# Reshaping a helical minibinder against the protease Prp

A single cysteine sits near one end of a mostly helical binding site on Prp, a ribosomal processing cysteine protease from Eubacterium. A 74-residue, three-helix minibinder was modelled against this site. All structures and binding effects described here were computed, and none was measured in a laboratory.

Target sequence: MTNITFYKTNNSFVGFRVLGHSGYAEEGSDIVCAGISVLTINFINSVDSFTNDKFILNENPDKALIEFKFKSKSSEQSQLLFKSLALGLNDLYEENRDFISLDYKEV

Starting binder: SRERQRRRLLELAAFHGDDFEPAFELVLRHRRRRIAEAEEAGDDSEALRLHKQQLENFEEAFEAVRAALEEQQQ

Backbone model:
């Protein structure tokens, strides 16, 4: 199961964590994990392309871990991009409920 | 930078192998559907315009990565 946590402060997104293997398939054929990766990278590259916001990105492939955190208050554009990421991950969750856990956490 | 963005995508393609393209196409299909639904509902917001631009950039990046992978195989 892949655990996805979105972090919020005062109703604003501040970061996210993706942790763990989905368990969808063995033998390296795991479209659920690949879909999560594509969505997260699309978000990261979009923040780079459309905003000047600074962020920290931590990755650990051995734990299937991706952590993202804005360094400071993010732009309105980043908030819209974050909402789009959340919708995309929710679409994957709705199709793969046995393999994805989605949570929101106030920090 | 665009070089850093492309490197991230190439690393992702290498990590996921044969799952990369189908996963990318799945994500694109979901994004297109949501944009079409918003347009049908009469959405004319800045958010929708940003998401359309995001989709165009994502499609261009995918084609560039696909082309780069074909060059590496030759």
């Amino acid at each position: 199961m892949t655990n996805i946590t979105f972090y919020k402060t005062n109703n604003s997104f501040v970061g996210f964590r993706v942790l763990g293997h989905s368990g969808y398939a063995e033998e390296g054929s795991d479209i659920v994990c690949a879909g999560i990766s594509v969505l997260t990278i699309n978000f990261i590259n979009s923040v780079d392309s459309f905003t000047n916001d600074k962020f920290i990105l931590n990755e650990n492939p051995d734990k299937a871990l991706i952590e993202f955190k804005f360094k400071s208050k993010s732009s309105e554009q980043s908030q819209l991009l974050f909402k789009s990421l959340a919708l995309g991950l929710n679409d994957l969750y709705e199709e793969n409920r046995d393999f994805i856990s989605l949570d929101y956490k106030e920090v | 930078s665009r070089e850093r963005q492309r490197r991230r995508l190439l690393e992702l393609a290498a990590f996921h192998g044969d799952d990369f393209e189908p996963a990318f196409e799945l994500v694109l299909r979901h994004r297109r559907r949501r944009i079409a639904e918003a347009e049908e509902a009469g959405d004319d917001s800045e958010a929708l315009r940003l998401h359309k631009q995001q989709l165009e950039n994502f499609e261009e990046a995918f084609e560039a990565v696909r082309a780069a992978l074909e060059e590496q195989q030759q």

Each round changed the baseline, meaning the best design so far. Substituted residues always belong to the binder, and the residues they contact belong to the target.

## Round 1: Leu9Met, Leu26Phe, Gln53Tyr

Leu9, in the first helix, rested on the target's Ile41. Leu26, in the second, grazed Leu92, and Gln53, in the third, lay against Phe50. Replacing them with Met, Phe and Tyr was predicted to be strongly deleterious.

Met9 and Tyr53 kept the same partners and Phe26 settled against Leu92 and Glu95, but the binder's Gln54 lost its hydrogen bond to Ser46. The added bulk may have shifted the third helix.

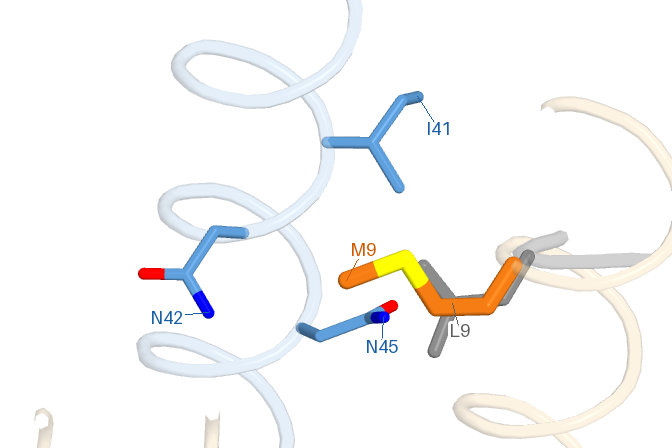
Leu9Met near target Ile41, Asn42 and Asn45, with the old side chain gray, the new one orange and target residues blue. These views use one predicted model apiece and draw its polar contacts as dashes; some don't hold up in repeat predictions, and the text doesn't count them.

## Round 2: Val27Leu, Gln53Glu, Gln54Met

Val27 sat on the target's Val38 and Leu39, and Gln53 on Phe50. Gln54 hydrogen-bonded to Ser46 and touched Phe50 and Leu81. The prediction for these three substitutions was strongly deleterious.

No reliable binding arrangement emerged. Crowding by leucine or methionine, or a charge beside Phe50, could each have been responsible.

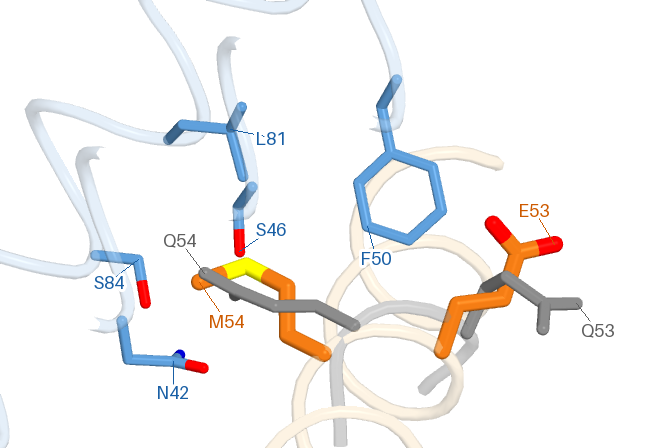
Gln54Met and Gln53Glu near target Ser46, Phe50 and Leu81.

## Round 3: Arg34Leu

Arg34, in the second helix, lay along the target's Leu87 and formed a salt bridge with Asp91. Leucine here was predicted to be deleterious.

Leu34 found no lasting partner. Arginine probably suited this spot because its long stem could cover a hydrophobic residue while its tip reached an acidic one.

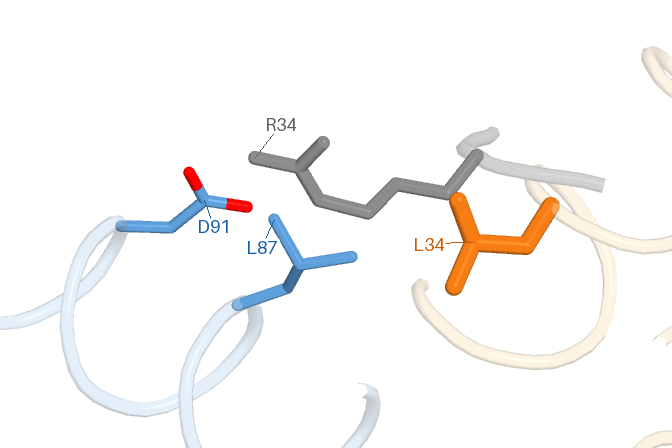
Arg34Leu beside target Leu87 and Asp91.

## Round 4: Gln54Ala

Gln54 reached from the third helix to the target's Ser46, Phe50 and Leu81. Trimming it to alanine was predicted to be beneficial, and this design became the baseline.

Ala54 touched only Phe50, giving up the Ser46 hydrogen bond. The glutamine may have been cramped, or its bond may not have repaid the cost of burying a polar group.

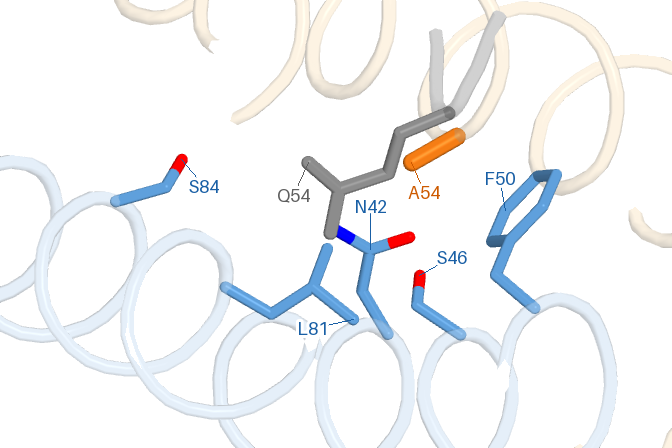
Gln54Ala near target Ser46, Phe50 and Leu81.

## Round 5: Phe24Glu

Phe24, in the second helix, covered the target's Val38. Its exchange for glutamate was predicted to be strongly deleterious.

The complex could no longer be modelled with confidence. Valine offers nothing to a carboxylate, so the substitution likely traded hydrophobic packing for an unpaired charge.

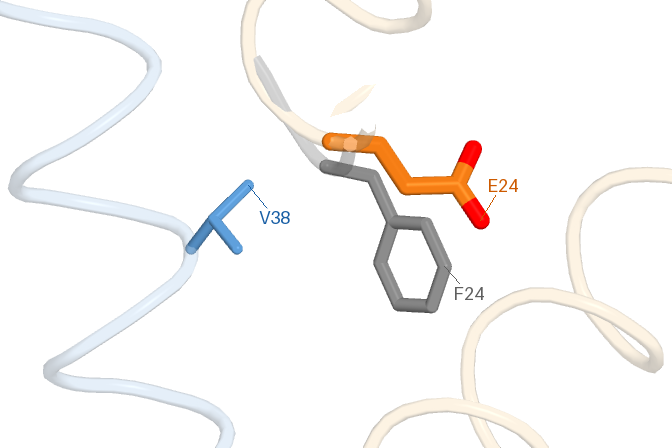
Phe24Glu beside target Val38.

## Round 6: Leu12Trp, Asn57Gln, Phe58Leu

Leu12 touched the target's Ser37, Val38 and Ile41. In the third helix, Asn57 only brushed Ser49 and Phe50, while Phe58 lay on Val38 and Asn42. Together, the substitutions were predicted to be beneficial, and all three joined the baseline.

Trp12 spread across Ile41, Asn60, Pro61, Ala64, Leu65 and Ile66 and hydrogen-bonded to Glu59. Gln57, one methylene longer than asparagine, formed hydrogen bonds with Asn45, Ser46 and Ser49. Leu58 retained Asn42. Both the broad ring and the longer amide plausibly helped, although neither was tested alone.

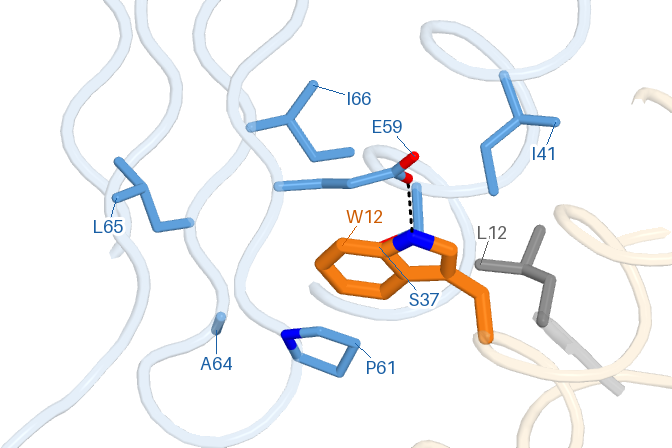
Leu12Trp among target Ile41, Glu59, Pro61, Leu65 and Ile66.

## Round 7: Ser1Thr, Leu9Arg, His30Leu

Ser1 and Leu9 made only glancing contact with the target's Asp48 and Ile41, respectively. His30 leaned on Asp91 and hydrogen-bonded to Glu95. This combination was predicted to be strongly deleterious, leaving the baseline in place.

Thr1 had no stable partner and Arg9 merely brushed Asn45. Leu30 touched Asp91, Leu92 and Glu95 but could not hydrogen-bond to them, and the binder's Arg8 lost a salt bridge to Glu59. Weaker pairing with these acidic residues may explain the decline.

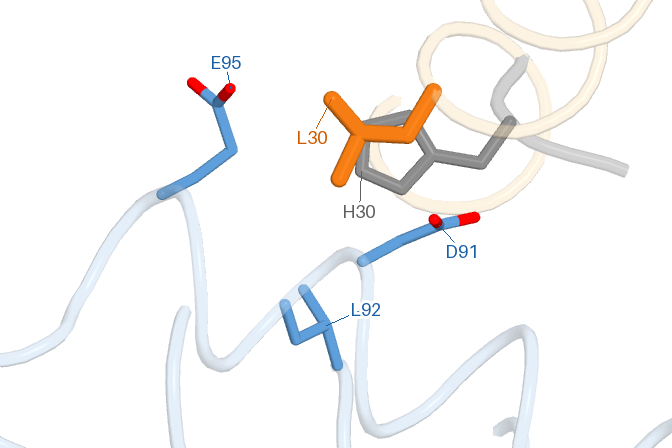
His30Leu near target Asp91, Leu92 and Glu95.

## Round 8: Gln5Tyr, Leu50Ser, Gln53Met

Gln5 lay on the target's Asn45 and hydrogen-bonded to Asp48 and Ser49. Leu50 rested against Gln77 and Leu80, and Gln53 against Phe50. A strongly deleterious effect was predicted.

Tyr5 lost both hydrogen bonds, Ser50 bonded to the Leu80 backbone but left Gln77, and Met53 moved to Leu81. Serine's new bond was probably poor compensation for the lost polar contacts and leucine packing.

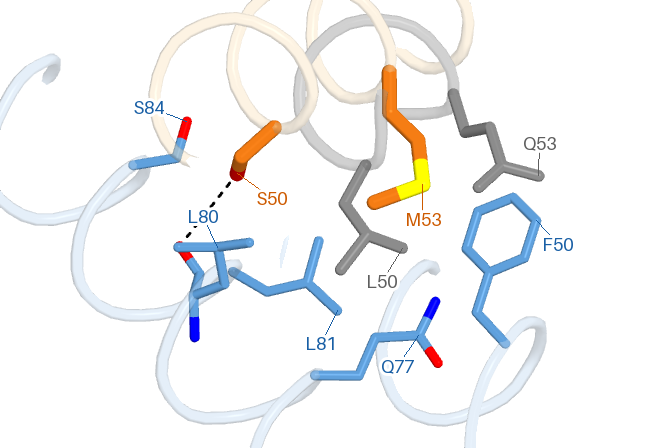
Leu50Ser and Gln53Met near target Phe50, Gln77, Leu80 and Leu81.

## Round 9: Arg8Tyr, Gln57Glu, Leu58Met

Arg8 lay across the target's Ile41, Ile44 and Leu57, hydrogen-bonded to Asn45 and paired with Glu59. Gln57 bonded to Asn45, Ser46 and Ser49, and Leu58 touched Asn42. Changing all three was predicted to be strongly deleterious.

The binder had no dependable placement. Tyrosine cannot form a salt bridge, and glutamate lacks glutamine's hydrogen-bond donor, so two polar anchors may have weakened at once.

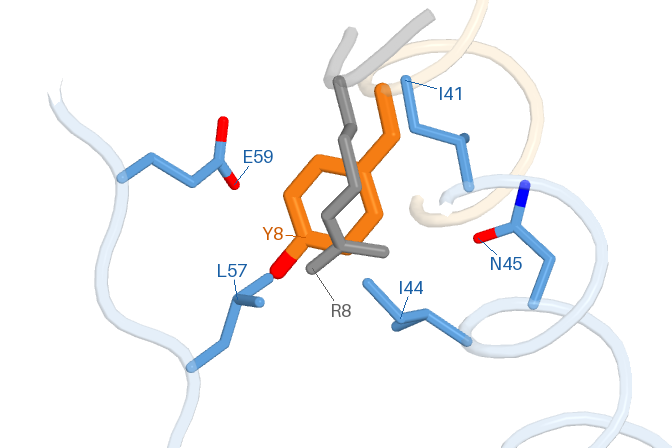
Arg8Tyr near target Ile44, Asn45, Leu57 and Glu59.

## Round 10: Gln5Asn, His51Ala, Ala54Ser

Gln5 bonded to the target's Asp48 and Ser49, His51 to Ser84, and the backbone of Ala54 to Asn42. These substitutions were predicted to be strongly deleterious.

The shorter Asn5 held Asn45 and Ser49 but missed Asp48. Ala51 fell out of contact, Ser54 only grazed Ser84, and the binder's Ala47 left Leu80. Several modest losses may have added up.

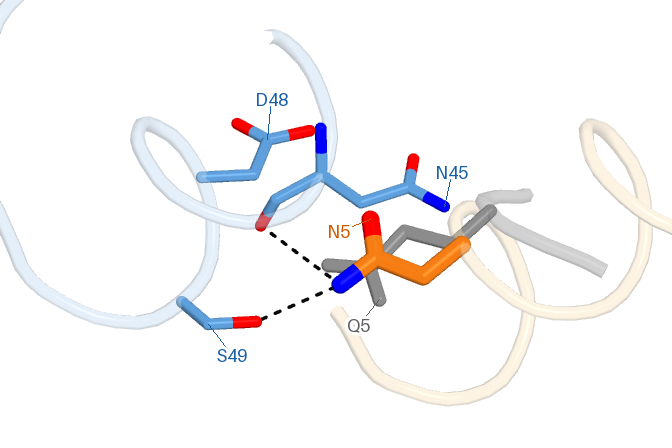
Gln5Asn beside target Asn45, Asp48 and Ser49.

## Round 11: Ala23Tyr

Ala23, in the second helix, sat against the target's Ala34, next to Cys33. Tyrosine was predicted to be strongly deleterious here.

No convincing complex was obtained. Two facing alanines let helices approach closely, and there was probably no room for an aromatic ring.

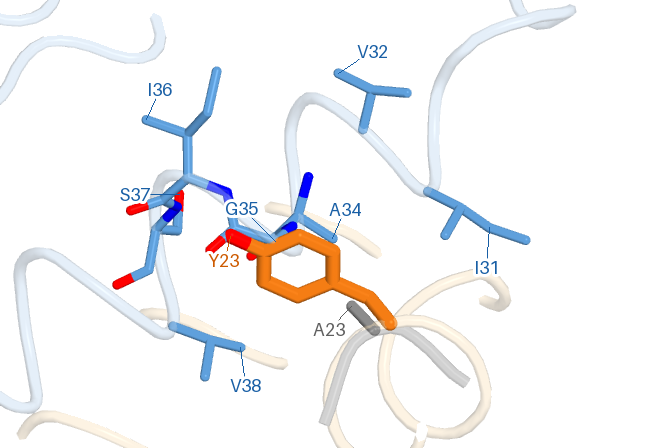
Ala23Tyr laid onto the baseline's pose, near target Ile31, Ala34, Gly35 and Val38.

## Round 12: Asp19Ala, Leu26Ile, Ala61Glu

Asp19, at the start of the second helix, touched the target's Asp30 and Ile31. Leu26 touched Leu92, while Ala61, in the third helix, had no consistent partner. The set was predicted to be beneficial and was carried into the baseline.

Ala19 nestled against Ser29, Asp30 and Ile31 and made a backbone-to-backbone hydrogen bond with Gly28. Ile26 switched to Ile31, and Glu61 hydrogen-bonded to Asn42 and Asn45. Relief of repulsion at Asp30 and the new bonds are both plausible causes, but their shares cannot be separated.

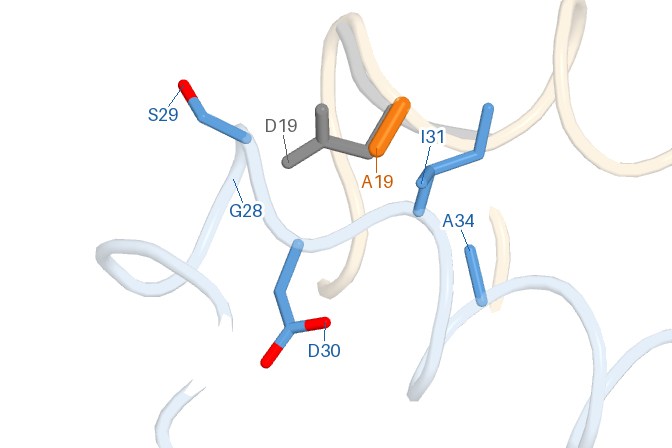
Asp19Ala against target Gly28, Ser29, Asp30 and Ile31.

## Round 13: Gln5Arg, Leu28Ile, His51Leu

Gln5 still bonded to the target's Asp48 and Ser49, Leu28 had no regular target contact, and His51 rested on Ser84. The combined effect was predicted to be neutral, so the baseline was kept.

Arg5 formed a salt bridge with Asp48 and kept the Ser49 bond. Ile28 stayed out of contact, and Leu51 skimmed Leu80 and Ser84. Any gains and losses were apparently small or offsetting.

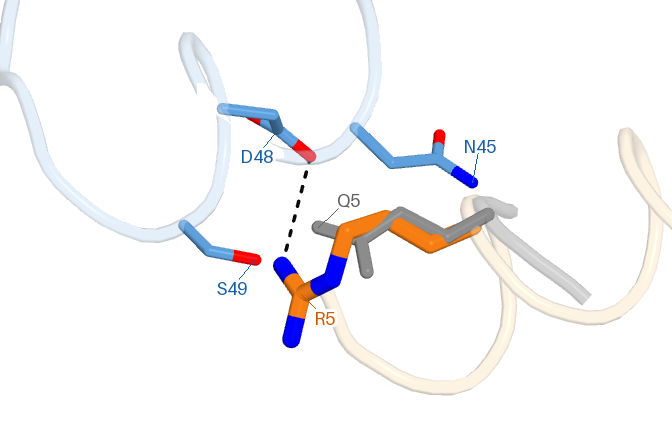
Gln5Arg near target Asn45, Asp48 and Ser49.

## Round 14: Arg8Gln, Trp12Phe, Leu58Gln

Arg8 and Trp12 both bonded to the target's Glu59, with Trp12 also covering Ile41, Pro61 and Ile66. Leu58 touched Asn42. Substituting them was predicted to be strongly deleterious.

Gln8 made only faint contacts, and Phe12 kept just Ile41 and Ile66. Gln58 gained a hydrogen bond to the Val38 backbone, which was probably outweighed by the loss of both bonds to Glu59.

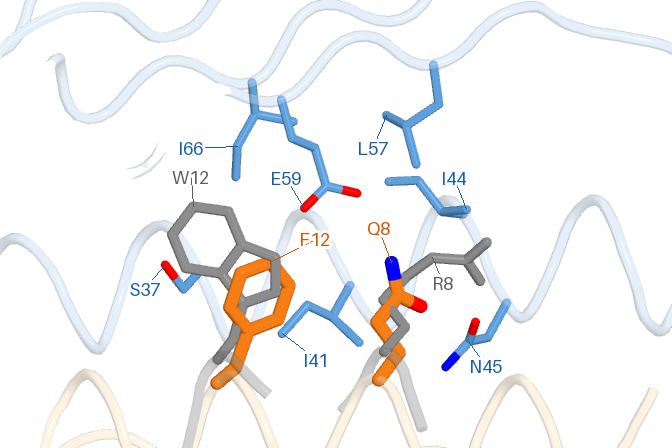
Trp12Phe and Arg8Gln near target Ile41, Asn45, Glu59 and Ile66.

## Round 15: Phe15Asp, Gly17Ala, His30Phe

Phe15, late in the first helix, lay on the target's Glu27 and Pro61. Gly17, in the following loop, grazed Gly28, and His30 engaged Asp91 and Glu95. The outcome was predicted to be strongly deleterious.

The binder's position became uncertain. Aspartate may have been repelled by Glu27, alanine may have strained the turn, and phenylalanine could not hydrogen-bond to Glu95.

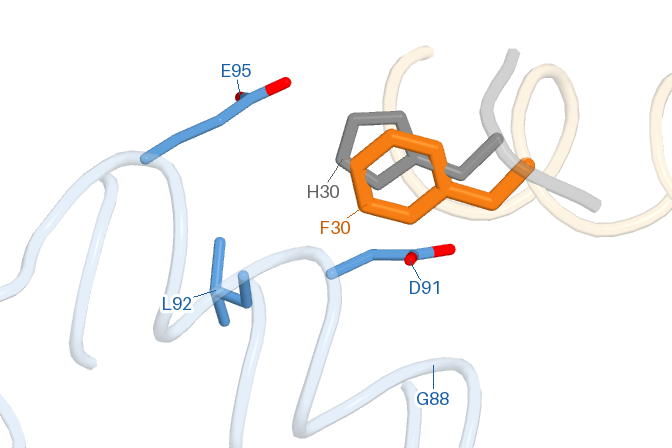
His30Phe near target Asp91, Leu92 and Glu95.

## Round 16: Gln5Arg

Gln5 touched the target's Asn45 and bonded to Asp48 and Ser49. On its own, arginine was predicted to be neutral, and it was not adopted.

Arg5 again paired with Asp48, while the binder's Ser1 lost its backbone hydrogen bond to that residue. The salt bridge probably replaced contacts of similar value.

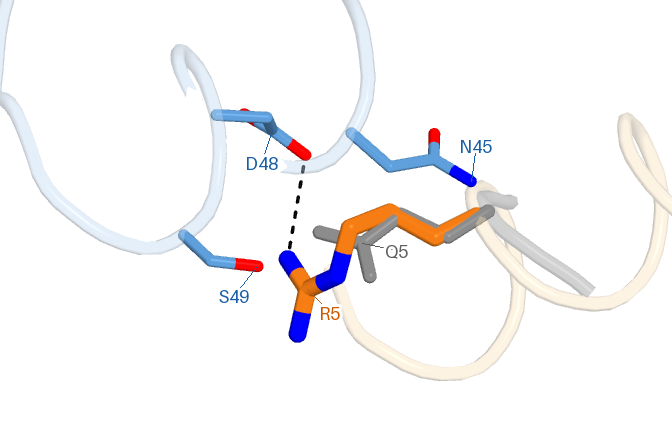
Gln5Arg alone, beside target Asn45, Asp48 and Ser49.

## The resulting design

The best design came from round 12 and carried Leu12Trp, Asp19Ala, Leu26Ile, Gln54Ala, Asn57Gln, Phe58Leu and Ala61Glu. It was predicted to be far better than the starting binder, with a confidently modelled interface.

Final binder: SRERQRRRLLEWAAFHGDAFEPAFEIVLRHRRRRIAEAEEAGDDSEALRLHKQALEQLEEEFEAVRAALEEQQQ

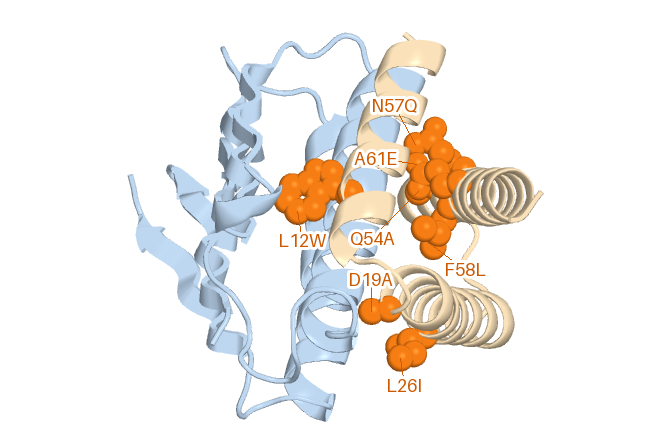
The whole final complex, with the target pale blue, the binder pale orange and side chains that differ from the start shown as orange spheres.

## What Prp wants from a binder

At the hydrophobic center, the predictions favor close, nonpolar packing: a small Ala23 against the target's Ala34, Phe24 on Val38, and alanine rather than glutamine at binder position 54. Around the center, they favor side chains that both pack and bond, as Arg34 did at the target's Leu87 and Asp91.

Evidence from combined substitutions is less direct. It favors the binder's Arg8 and Trp12 near the target's Glu59, His30 near Glu95, and Leu50 on Leu80. It also supports Gln57 and Glu61 along the target's polar stretch from Asn42 to Ser49, and a small, uncharged residue at binder position 19 beside Asp30. Binder position 5 accepted either glutamine or arginine.

The predictions argue against bulk at the target's Ala34, charge on Val38, and removing the partners of its acidic residues. Extra contacts alone were a poor guide, since a new salt bridge was predicted to be neutral and removing a hydrogen-bonding side chain was predicted to be beneficial.